Biochemist: What is the target, and where does the binder sit?

Structural biologist: It is a bacterial protein with a ferritin/DPS domain. The site is a mostly helical surface where acidic side chains surround exposed hydrophobic ones. All structures and binding effects here are computed predictions, not experimental findings.

Biochemist: The target sequence is: MEKMITQLNEFLSDLEMFNIKLQNYHWNVVGKGFFTTHEKLEEYYNEIREQIDEIAEHILILGYQPVGTMKEFIENSSIQEAGNEKIKTLNIVEELIHDLQILKQKSIQIKQEAENKCNYETSALMDDYLMNYSKKIWMLNETLK

The starting minibinder is: SLSRIPASFPRPERRFARYLMAYLRLRREGEAGSPQAQLARYEMDRALRNGEAEAVLALIRAQ

Computed backbone of the complex, before any changes:
């Protein structure tokens, strides 16, 4: 159980860092495809915000305390922050694919631990996120073509 | 037993199913009175009031 809770708190931290990164990109995107990318970035960070709330509440329902400070988010996360600078659409797309692959890998690891513990509610939650990330990765890859 | 949720169910229904799974696990473990069980029950009741549980409940009744 402690391993799965540690994984969930690391994942929560990744989601918080990714959410801020998406907002930064939403403000700083330039170049071809600006309107579509600007709108999709907002759609994405709203979806990630929902996942943040779901993970934190899920940790509480498991009987544990979710992390909730900026220091913890920075210390726990594998997601690298954006810079305070304009960034072209295709560079954003490449960064998002990389970060979504991190989130997807961590979702798979949590699902495996949840299955080992017969914690089916956690496994089902990870299934929802895996579907979300796989769809986003597919759509972003099509943009690079 | 509710160990898998059909992907075809709407997202709010899948969320209700997860709260139900958590509550049933806690009850089985003798923790129905715990704060986490109360939280799971609160979220289940909210989903019921919002009509977000009908597909899951129909699935359970068919079993």
């Amino acid at each position: 159980m402690e391993k799965m809770i540690t994984q969930l708190n690391e994942f929560l931290s990744d989601l918080e860092m990714f959410n801020i990164k998406l907002q930064n990109y939403h403000w700083n995107v330039v170049g071809k495809g600006f309107f579509t990318t600007h709108e999709k970035l907002e759609e994405y960070y709203n979806e990630i915000r929902e996942q943040i709330d779901e993970i934190a509440e899920h940790i509480l329902i498991l009987g544990y305390q979710p992390v909730g400070t900026m220091k913890e988010f920075i210390e726990n996360s594998s997601i690298q922050e954006a810079g305070n600078e304009k960034i072209k659409t295709l560079n954003i797309v490449e960064e998002l694919i990389h970060d979504l692959q991190i989130l997807k890998q961590k979702s798979i690891q949590i699902k495996q631990e949840a299955e080992n513990k017969c914690n089916y509610e956690t496994s089902a939650l990870m299934d929802d996120y895996l579907m979300n990330y796989s769809k986003k990765i597919w759509m972003l890859n099509e943009t690079l073509k | 037993s509710l160990s898998r949720i059909p992907a075809s169910f709407p997202r709010p229904e899948r969320r209700f199913a997860r709260y139900l799974m958590a509550y049933l696990r806690l009850r089985r473990e003798g923790e129905a009175g715990s704060p986490q069980a109360q939280l799971a029950r609160y979220e289940m009741d909210r989903a019921l009031r919002n009509g977000e549980a009908e597909a899951v409940l129909a699935l359970i009744r068919a079993q």

How do they meet?

Structural biologist: The binder's opening loop and first helix lie against target Tyr120, Glu121, Ala124, Leu125 and Asp128. That helix also reaches target Glu54, and both it and the second helix meet target Glu57 and Ile61.

Biochemist: Tell me whether the binder's Arg18His variant gains or loses predicted affinity.

Structural biologist: It loses predicted affinity, so the starting design remains the running best. Arg18, in the first helix, lies across target Glu121, Ala124 and Leu125 and forms a salt bridge with Asp128. With histidine, no reliable pose emerges. A shorter, mostly neutral polar ring probably replaces neither the bridge nor the packing.

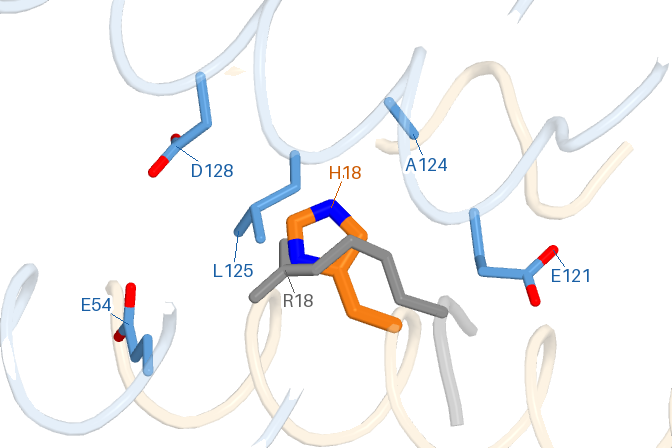
Arg18His beside target Glu54, Glu121, Ala124, Leu125 and Asp128, with the old side chain gray, the new one orange and target residues blue. Throughout, dashed lines are the polar contacts of just the one model drawn; the discussion ignores those that don't recur across predictions.

Biochemist: Say whether Ala22Gly+Leu26Ile raises predicted binding.

Structural biologist: It doesn't; predicted binding is flat, and neither edit is kept. In the first helix, Ala22 rests on target Glu121, which glycine only grazes. Position 26 just brushes target Ile61 with either side chain.

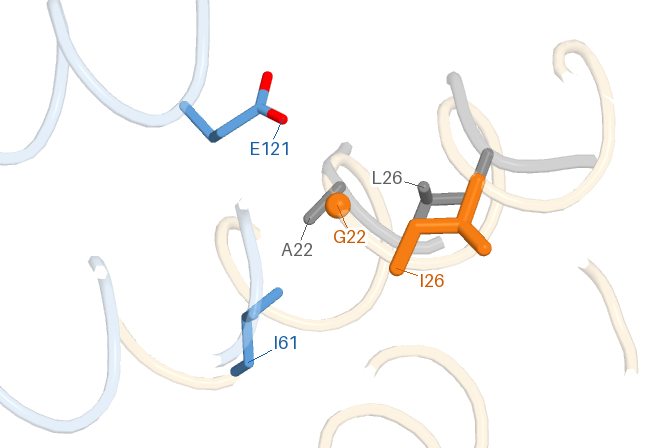
Ala22Gly+Leu26Ile with target Ile61 and Glu121.

Biochemist: Is Glu43Lys predicted to be the better binder?

Structural biologist: Yes, predicted better, and it becomes the running best. Glu43, in the second helix, presses against target Glu57, putting like charges together. Lysine forms a salt bridge there instead, so the gain likely comes from turning repulsion into attraction.

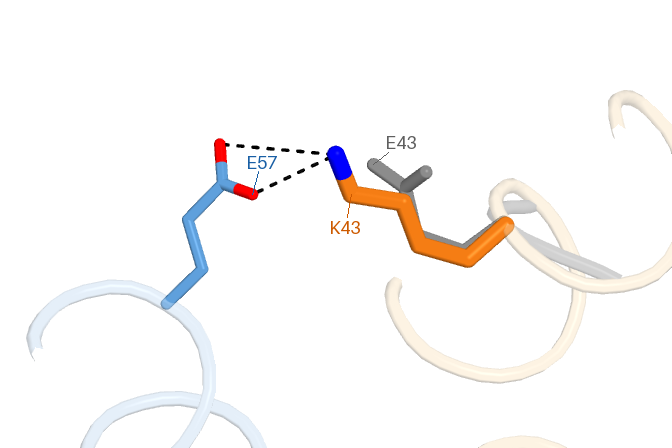
Glu43Lys with target Glu57.

Biochemist: True or false: Arg11His+Arg18Asn+Ala40Met+Lys43Tyr weakens predicted binding.

Structural biologist: True, it is predicted to be far weaker, and is dropped. In the running best, Arg11 pairs with target Glu54, Arg18 with Glu54 and Asp128, and Lys43 with Glu57, while Ala40 skims target Ile61. The variant has no dependable pose. Stripping positive charge from opposite an acidic surface is a plausible cause, but no single edit can be blamed.

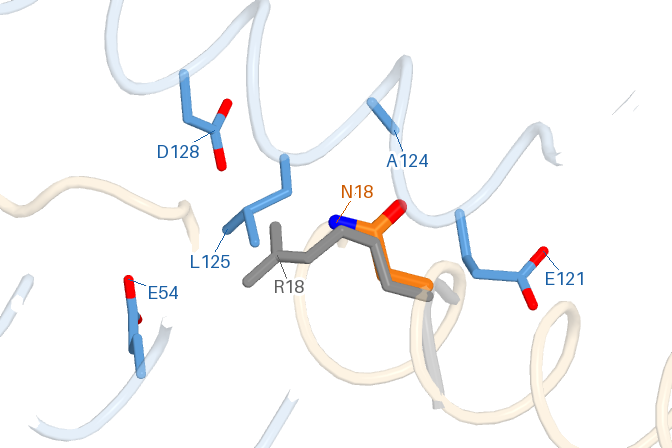
Arg18Asn, with the variant laid onto the earlier design's pose, beside target Glu54, Glu121, Ala124, Leu125 and Asp128.

Biochemist: Does Gln36Pro gain or lose predicted affinity?

Structural biologist: Neither; predicted affinity is about unchanged, so glutamine stays. Both residues sit against target Ile61 and Gly63 from the second helix, suggesting that glutamine's amide is dispensable.

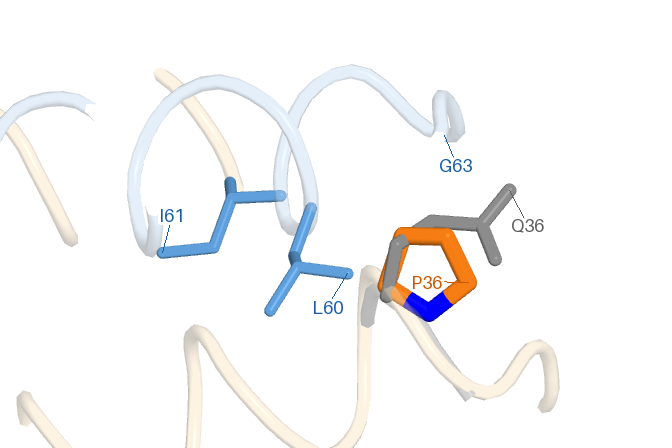
Gln36Pro with target Leu60, Ile61 and Gly63.

Biochemist: Say whether Ser3Asp+Arg18Phe raises predicted binding.

Structural biologist: It doesn't; it lowers predicted binding sharply, and both edits are discarded. Ser3, in the opening loop, touches target Tyr120, and Arg18 supplies its packing and salt bridges. The variant finds no convincing placement. Aspartate brings negative charge toward an acidic site, and a rigid phenyl ring may fit poorly at 18; either could be responsible.

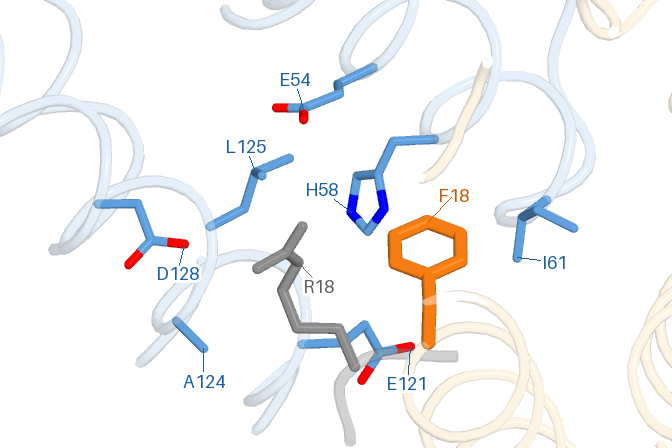
Arg18Phe with target Glu54, His58, Ile61, Glu121, Ala124, Leu125 and Asp128.

Biochemist: Is Ile5Val+Arg18Ile predicted to be the better binder?

Structural biologist: Yes, predicted better, and both edits enter the running best. Valine keeps the loop's contact with target Ala124. Ile18 gives up arginine's salt bridges but still covers target Glu121, Ala124 and Leu125. Meanwhile binder Arg15 gains a bridge to target Asp128 and packs against it and Glu54, though binder Gln36 leaves target Gly63.

I infer that position 18 suits aliphatic packing, which arginine's stem and isoleucine offer better than histidine, asparagine or phenylalanine, while a neighbour can supply the charge. The gain still belongs to the pair of edits.

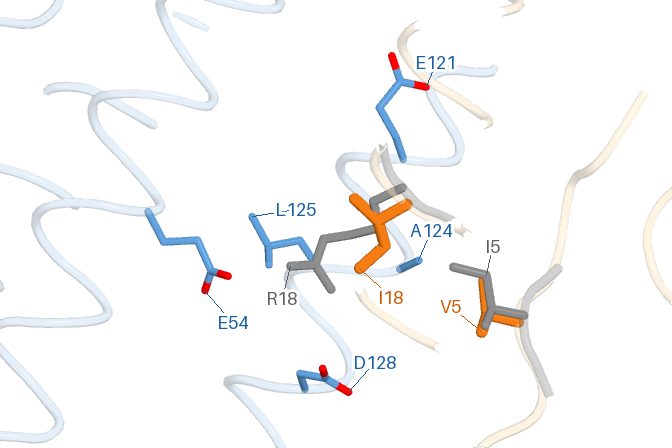
Arg18Ile and Ile5Val with target Glu54, Glu121, Ala124, Leu125 and Asp128.

Biochemist: True or false: Leu39Ala weakens predicted binding.

Structural biologist: True, predicted binding becomes weaker, so leucine stays. From the second helix, Leu39 spans target Glu57, Leu60 and Ile61; alanine reaches only Ile61. Binder Ala40 also loses its contact with target Ile61, although Gln36 regains target Gly63. This patch apparently needs more hydrophobic bulk than a methyl group provides.

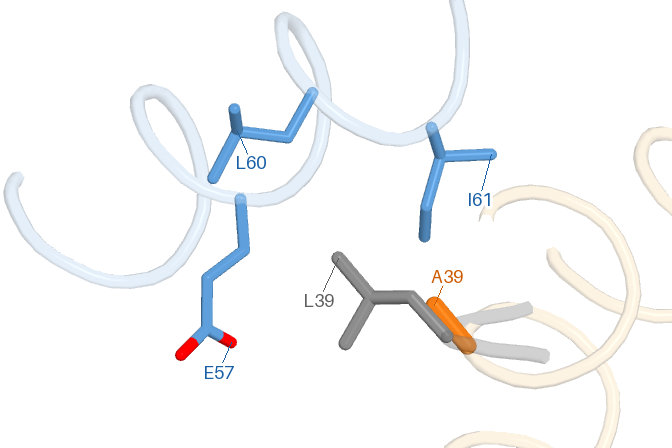
Leu39Ala with target Glu57, Leu60 and Ile61.

Biochemist: Tell me whether Leu26Phe+Lys43Arg gains or loses predicted affinity.

Structural biologist: It loses a great deal of predicted affinity and is set aside. Leu26 grazes target Ile61 and Lys43 bridges to target Glu57, but the variant cannot be placed with confidence. Arginine preserves the charge, so crowding by phenylalanine is a reasonable suspicion, though this trial doesn't separate them.

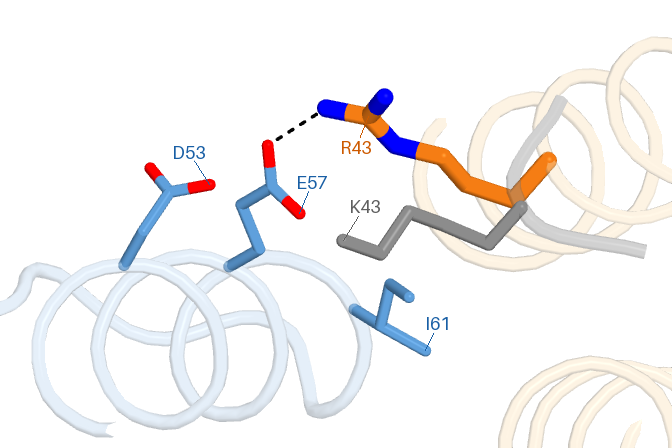
Lys43Arg with target Asp53, Glu57 and Ile61.

Biochemist: Say whether Ser3Gln+Gln36Pro raises predicted binding.

Structural biologist: It does raise predicted binding, and both edits are carried forward. Gln3 lies against target Tyr120, as serine does, and Pro36 restores contact with target Gly63 while keeping Ile61. Binder Arg4 now also rests on target Tyr120, and Arg11 gains a salt bridge to target Glu50. Proline alone makes little difference in the earlier trial, but that background differs, so glutamine cannot take sole credit.

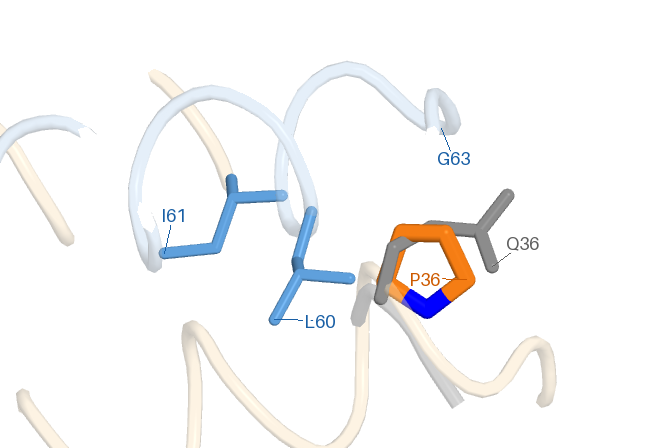
Gln36Pro with target Leu60, Ile61 and Gly63.

Biochemist: Is Ala7Lys+Met21Leu predicted to be the better binder?

Structural biologist: No, predicted comparable, and the running best stands. Loop position 7 trades a glancing contact with target Met131 for one with Asp127. Leu21, in the first helix, covers target Tyr120 and Glu121 just as methionine does.

Elsewhere, changes may cancel. Binder Val5 regains a lapsed contact with target Ala124, while Arg14 hydrogen-bonds to that residue's backbone and packs against target Asp128. But binder Gln3 leaves target Tyr120, Arg11 loses its bridge to target Glu50, and Arg25 stops packing against target Glu121.

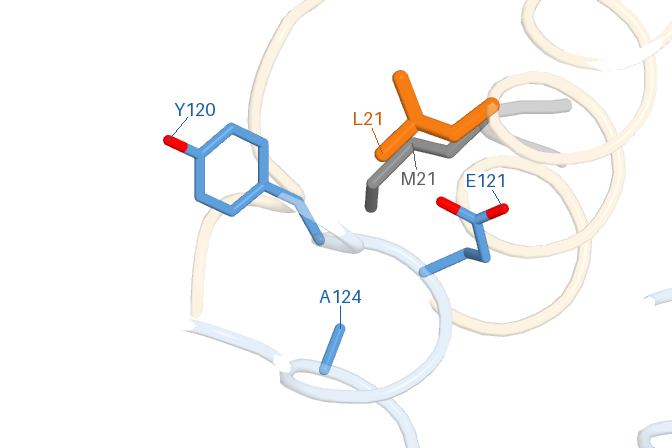
Met21Leu with target Tyr120, Glu121 and Ala124.

Biochemist: True or false: Ala7Lys+Pro12Glu+Met21Leu+Leu24Gln weakens predicted binding.

Structural biologist: False, it is predicted to bind more strongly, and becomes the running best. Where Ala7 brushes target Met131, Lys7 now forms a salt bridge with target Asp127, despite nearing the like charge of target Lys111. Leu21 keeps methionine's contacts. Binder Val5 again gains target Ala124, while Gln3 and Arg25 lose the same packing as before.

The difference from the previous trial is Pro12Glu+Leu24Gln, yet neither first-helix position steadily touches the target, before or after. Replacing proline might steady the helix, but the contacts don't show how this pair helps.

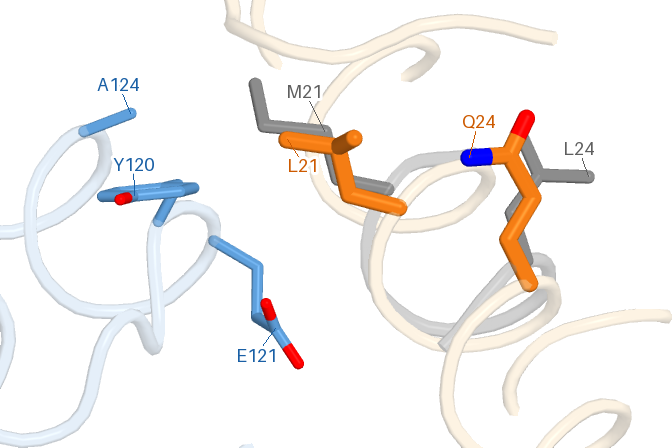
Met21Leu and Leu24Gln with target Tyr120, Glu121 and Ala124.

Biochemist: Does Phe9Leu+Leu48Ile gain or lose predicted affinity?

Structural biologist: Neither; predicted affinity holds about level, and the pair is not adopted. Position 9 in the loop and position 48 in the second helix remain hydrophobic, and make no lasting target contact in either form.

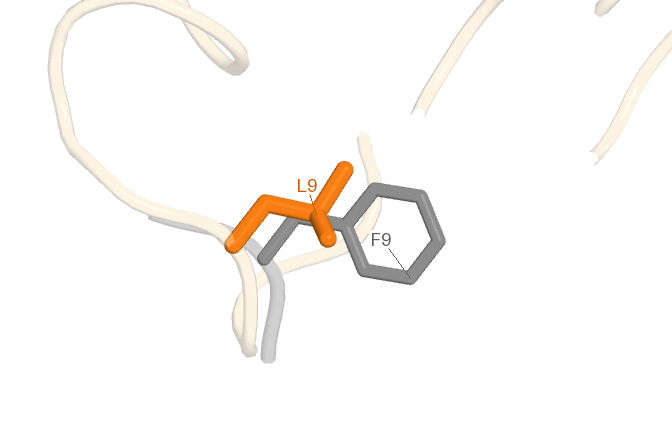
Phe9Leu, with no target residue close enough to draw.

Biochemist: Say whether Phe9Leu alone raises predicted binding.

Structural biologist: It doesn't; predicted binding is flat, and phenylalanine stays. Neither side chain engages the target, and this result suggests that the previous pair hides no large opposing effects.

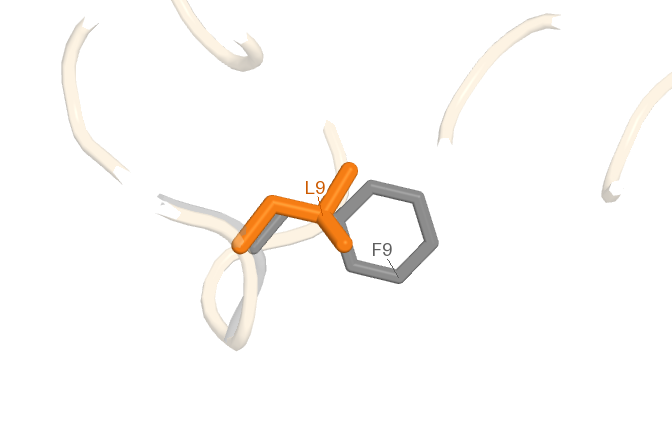
Phe9Leu, with no target residue within drawing range.

Biochemist: Is Glu13Asp predicted to be the better binder?

Structural biologist: No, predicted comparable, so it is left out. The edit shortens a first-helix side chain while keeping its charge, and neither version holds a contact with the target.

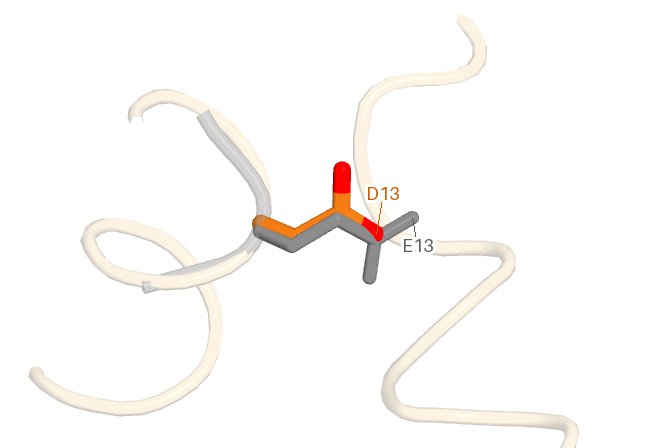
Glu13Asp, with no target residue near enough to show.

Biochemist: True or false: Gln3Glu+Arg15Met+Leu21Tyr+Lys43Arg weakens predicted binding.

Structural biologist: True, predicted binding becomes weaker, and none of it is kept. Met15 touches target Glu54 and Leu125 but cannot make arginine's salt bridges to Glu54 and Asp128. Glu3 loses a faint contact with target Tyr120, while Tyr21 retains leucine's partners. Arg43 bridges to both target Asp53 and Glu57, so arginine can be accommodated there. Binder Arg11 picks up target Asp128, but Val5 and Pro36 lose target Ala124 and Gly63, respectively. Removing Arg15's charge is a likely cost, though it isn't isolated.

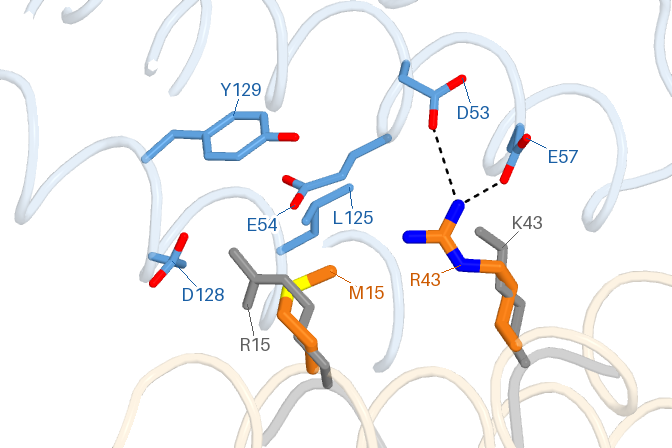
Arg15Met and Lys43Arg with target Asp53, Glu54, Glu57, Leu125, Asp128 and Tyr129.

Biochemist: Tell me whether Ala58Glu gains or loses predicted affinity.

Structural biologist: Neither; predicted affinity barely shifts, and alanine stays. This third-helix position has no steady target contact with either residue, so the added charge probably lies too far away to matter.

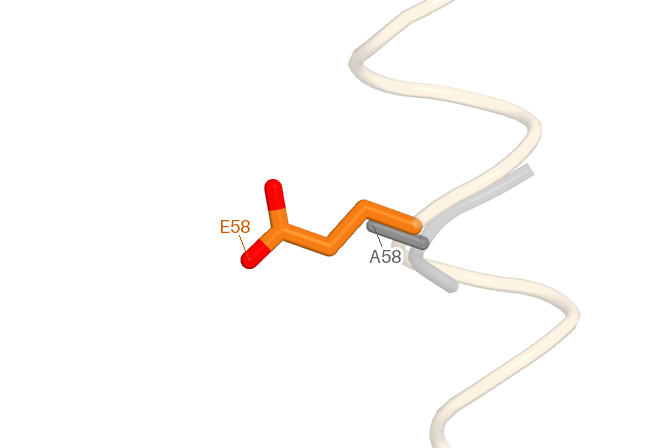
Ala58Glu, with no target residue close enough to draw.

Biochemist: Which design comes out best overall?

Structural biologist: The one carrying Ser3Gln+Ile5Val+Ala7Lys+Pro12Glu+Arg18Ile+Met21Leu+Leu24Gln+Gln36Pro+Glu43Lys. It is predicted to bind far better than the start, with a confidently modelled interface.

Its sequence is: SLQRVPKSFPREERRFAIYLLAYQRLRREGEAGSPPAQLARYKMDRALRNGEAEAVLALIRAQ

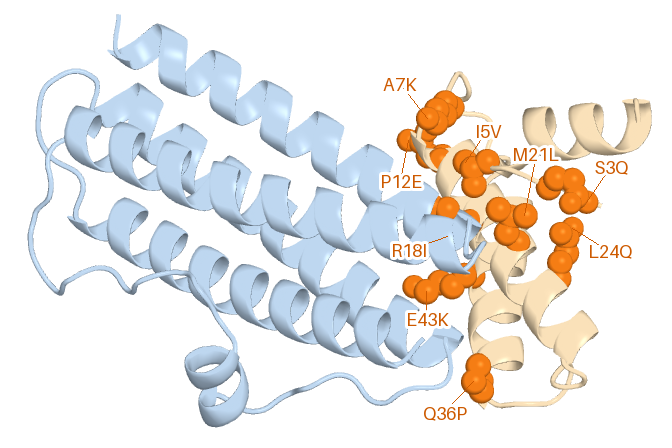
The whole final complex, with the target pale blue, the binder pale orange and side chains that differ from the start as orange spheres.

Biochemist: So what does this target want from a binder?

Structural biologist: The predictions favor hydrophobic packing bordered by positive charge. Binder Ile18 covers target Glu121, Ala124 and Leu125, with Val5 on target Ala124 and Leu21 on target Tyr120 and Glu121. Binder Leu39 supplies bulk over target Leu60 and Ile61, and Tyr19, Pro36 and Ala40 also meet that isoleucine.

Around these, the predictions favor long basic side chains. The clearest case is binder Lys43 opposite target Glu57. Binder Arg11, Arg14 and Arg15 serve target Glu54 and Asp128, while Arg4, Lys7 and Arg25 pair with target Glu115, Asp127 and Glu121, respectively, though none of those is tested alone.

They argue against an acid at binder position 43, alanine at 39 and histidine at 18. Less certainly, because the edits come in groups, they disfavor asparagine or phenylalanine at 18, phenylalanine at 26, an acid at 3 and removing the charge at 11 or 15. Edits away from the interface mostly leave predicted binding unchanged, though the pair at 12 and 24 suggests that such positions can matter indirectly.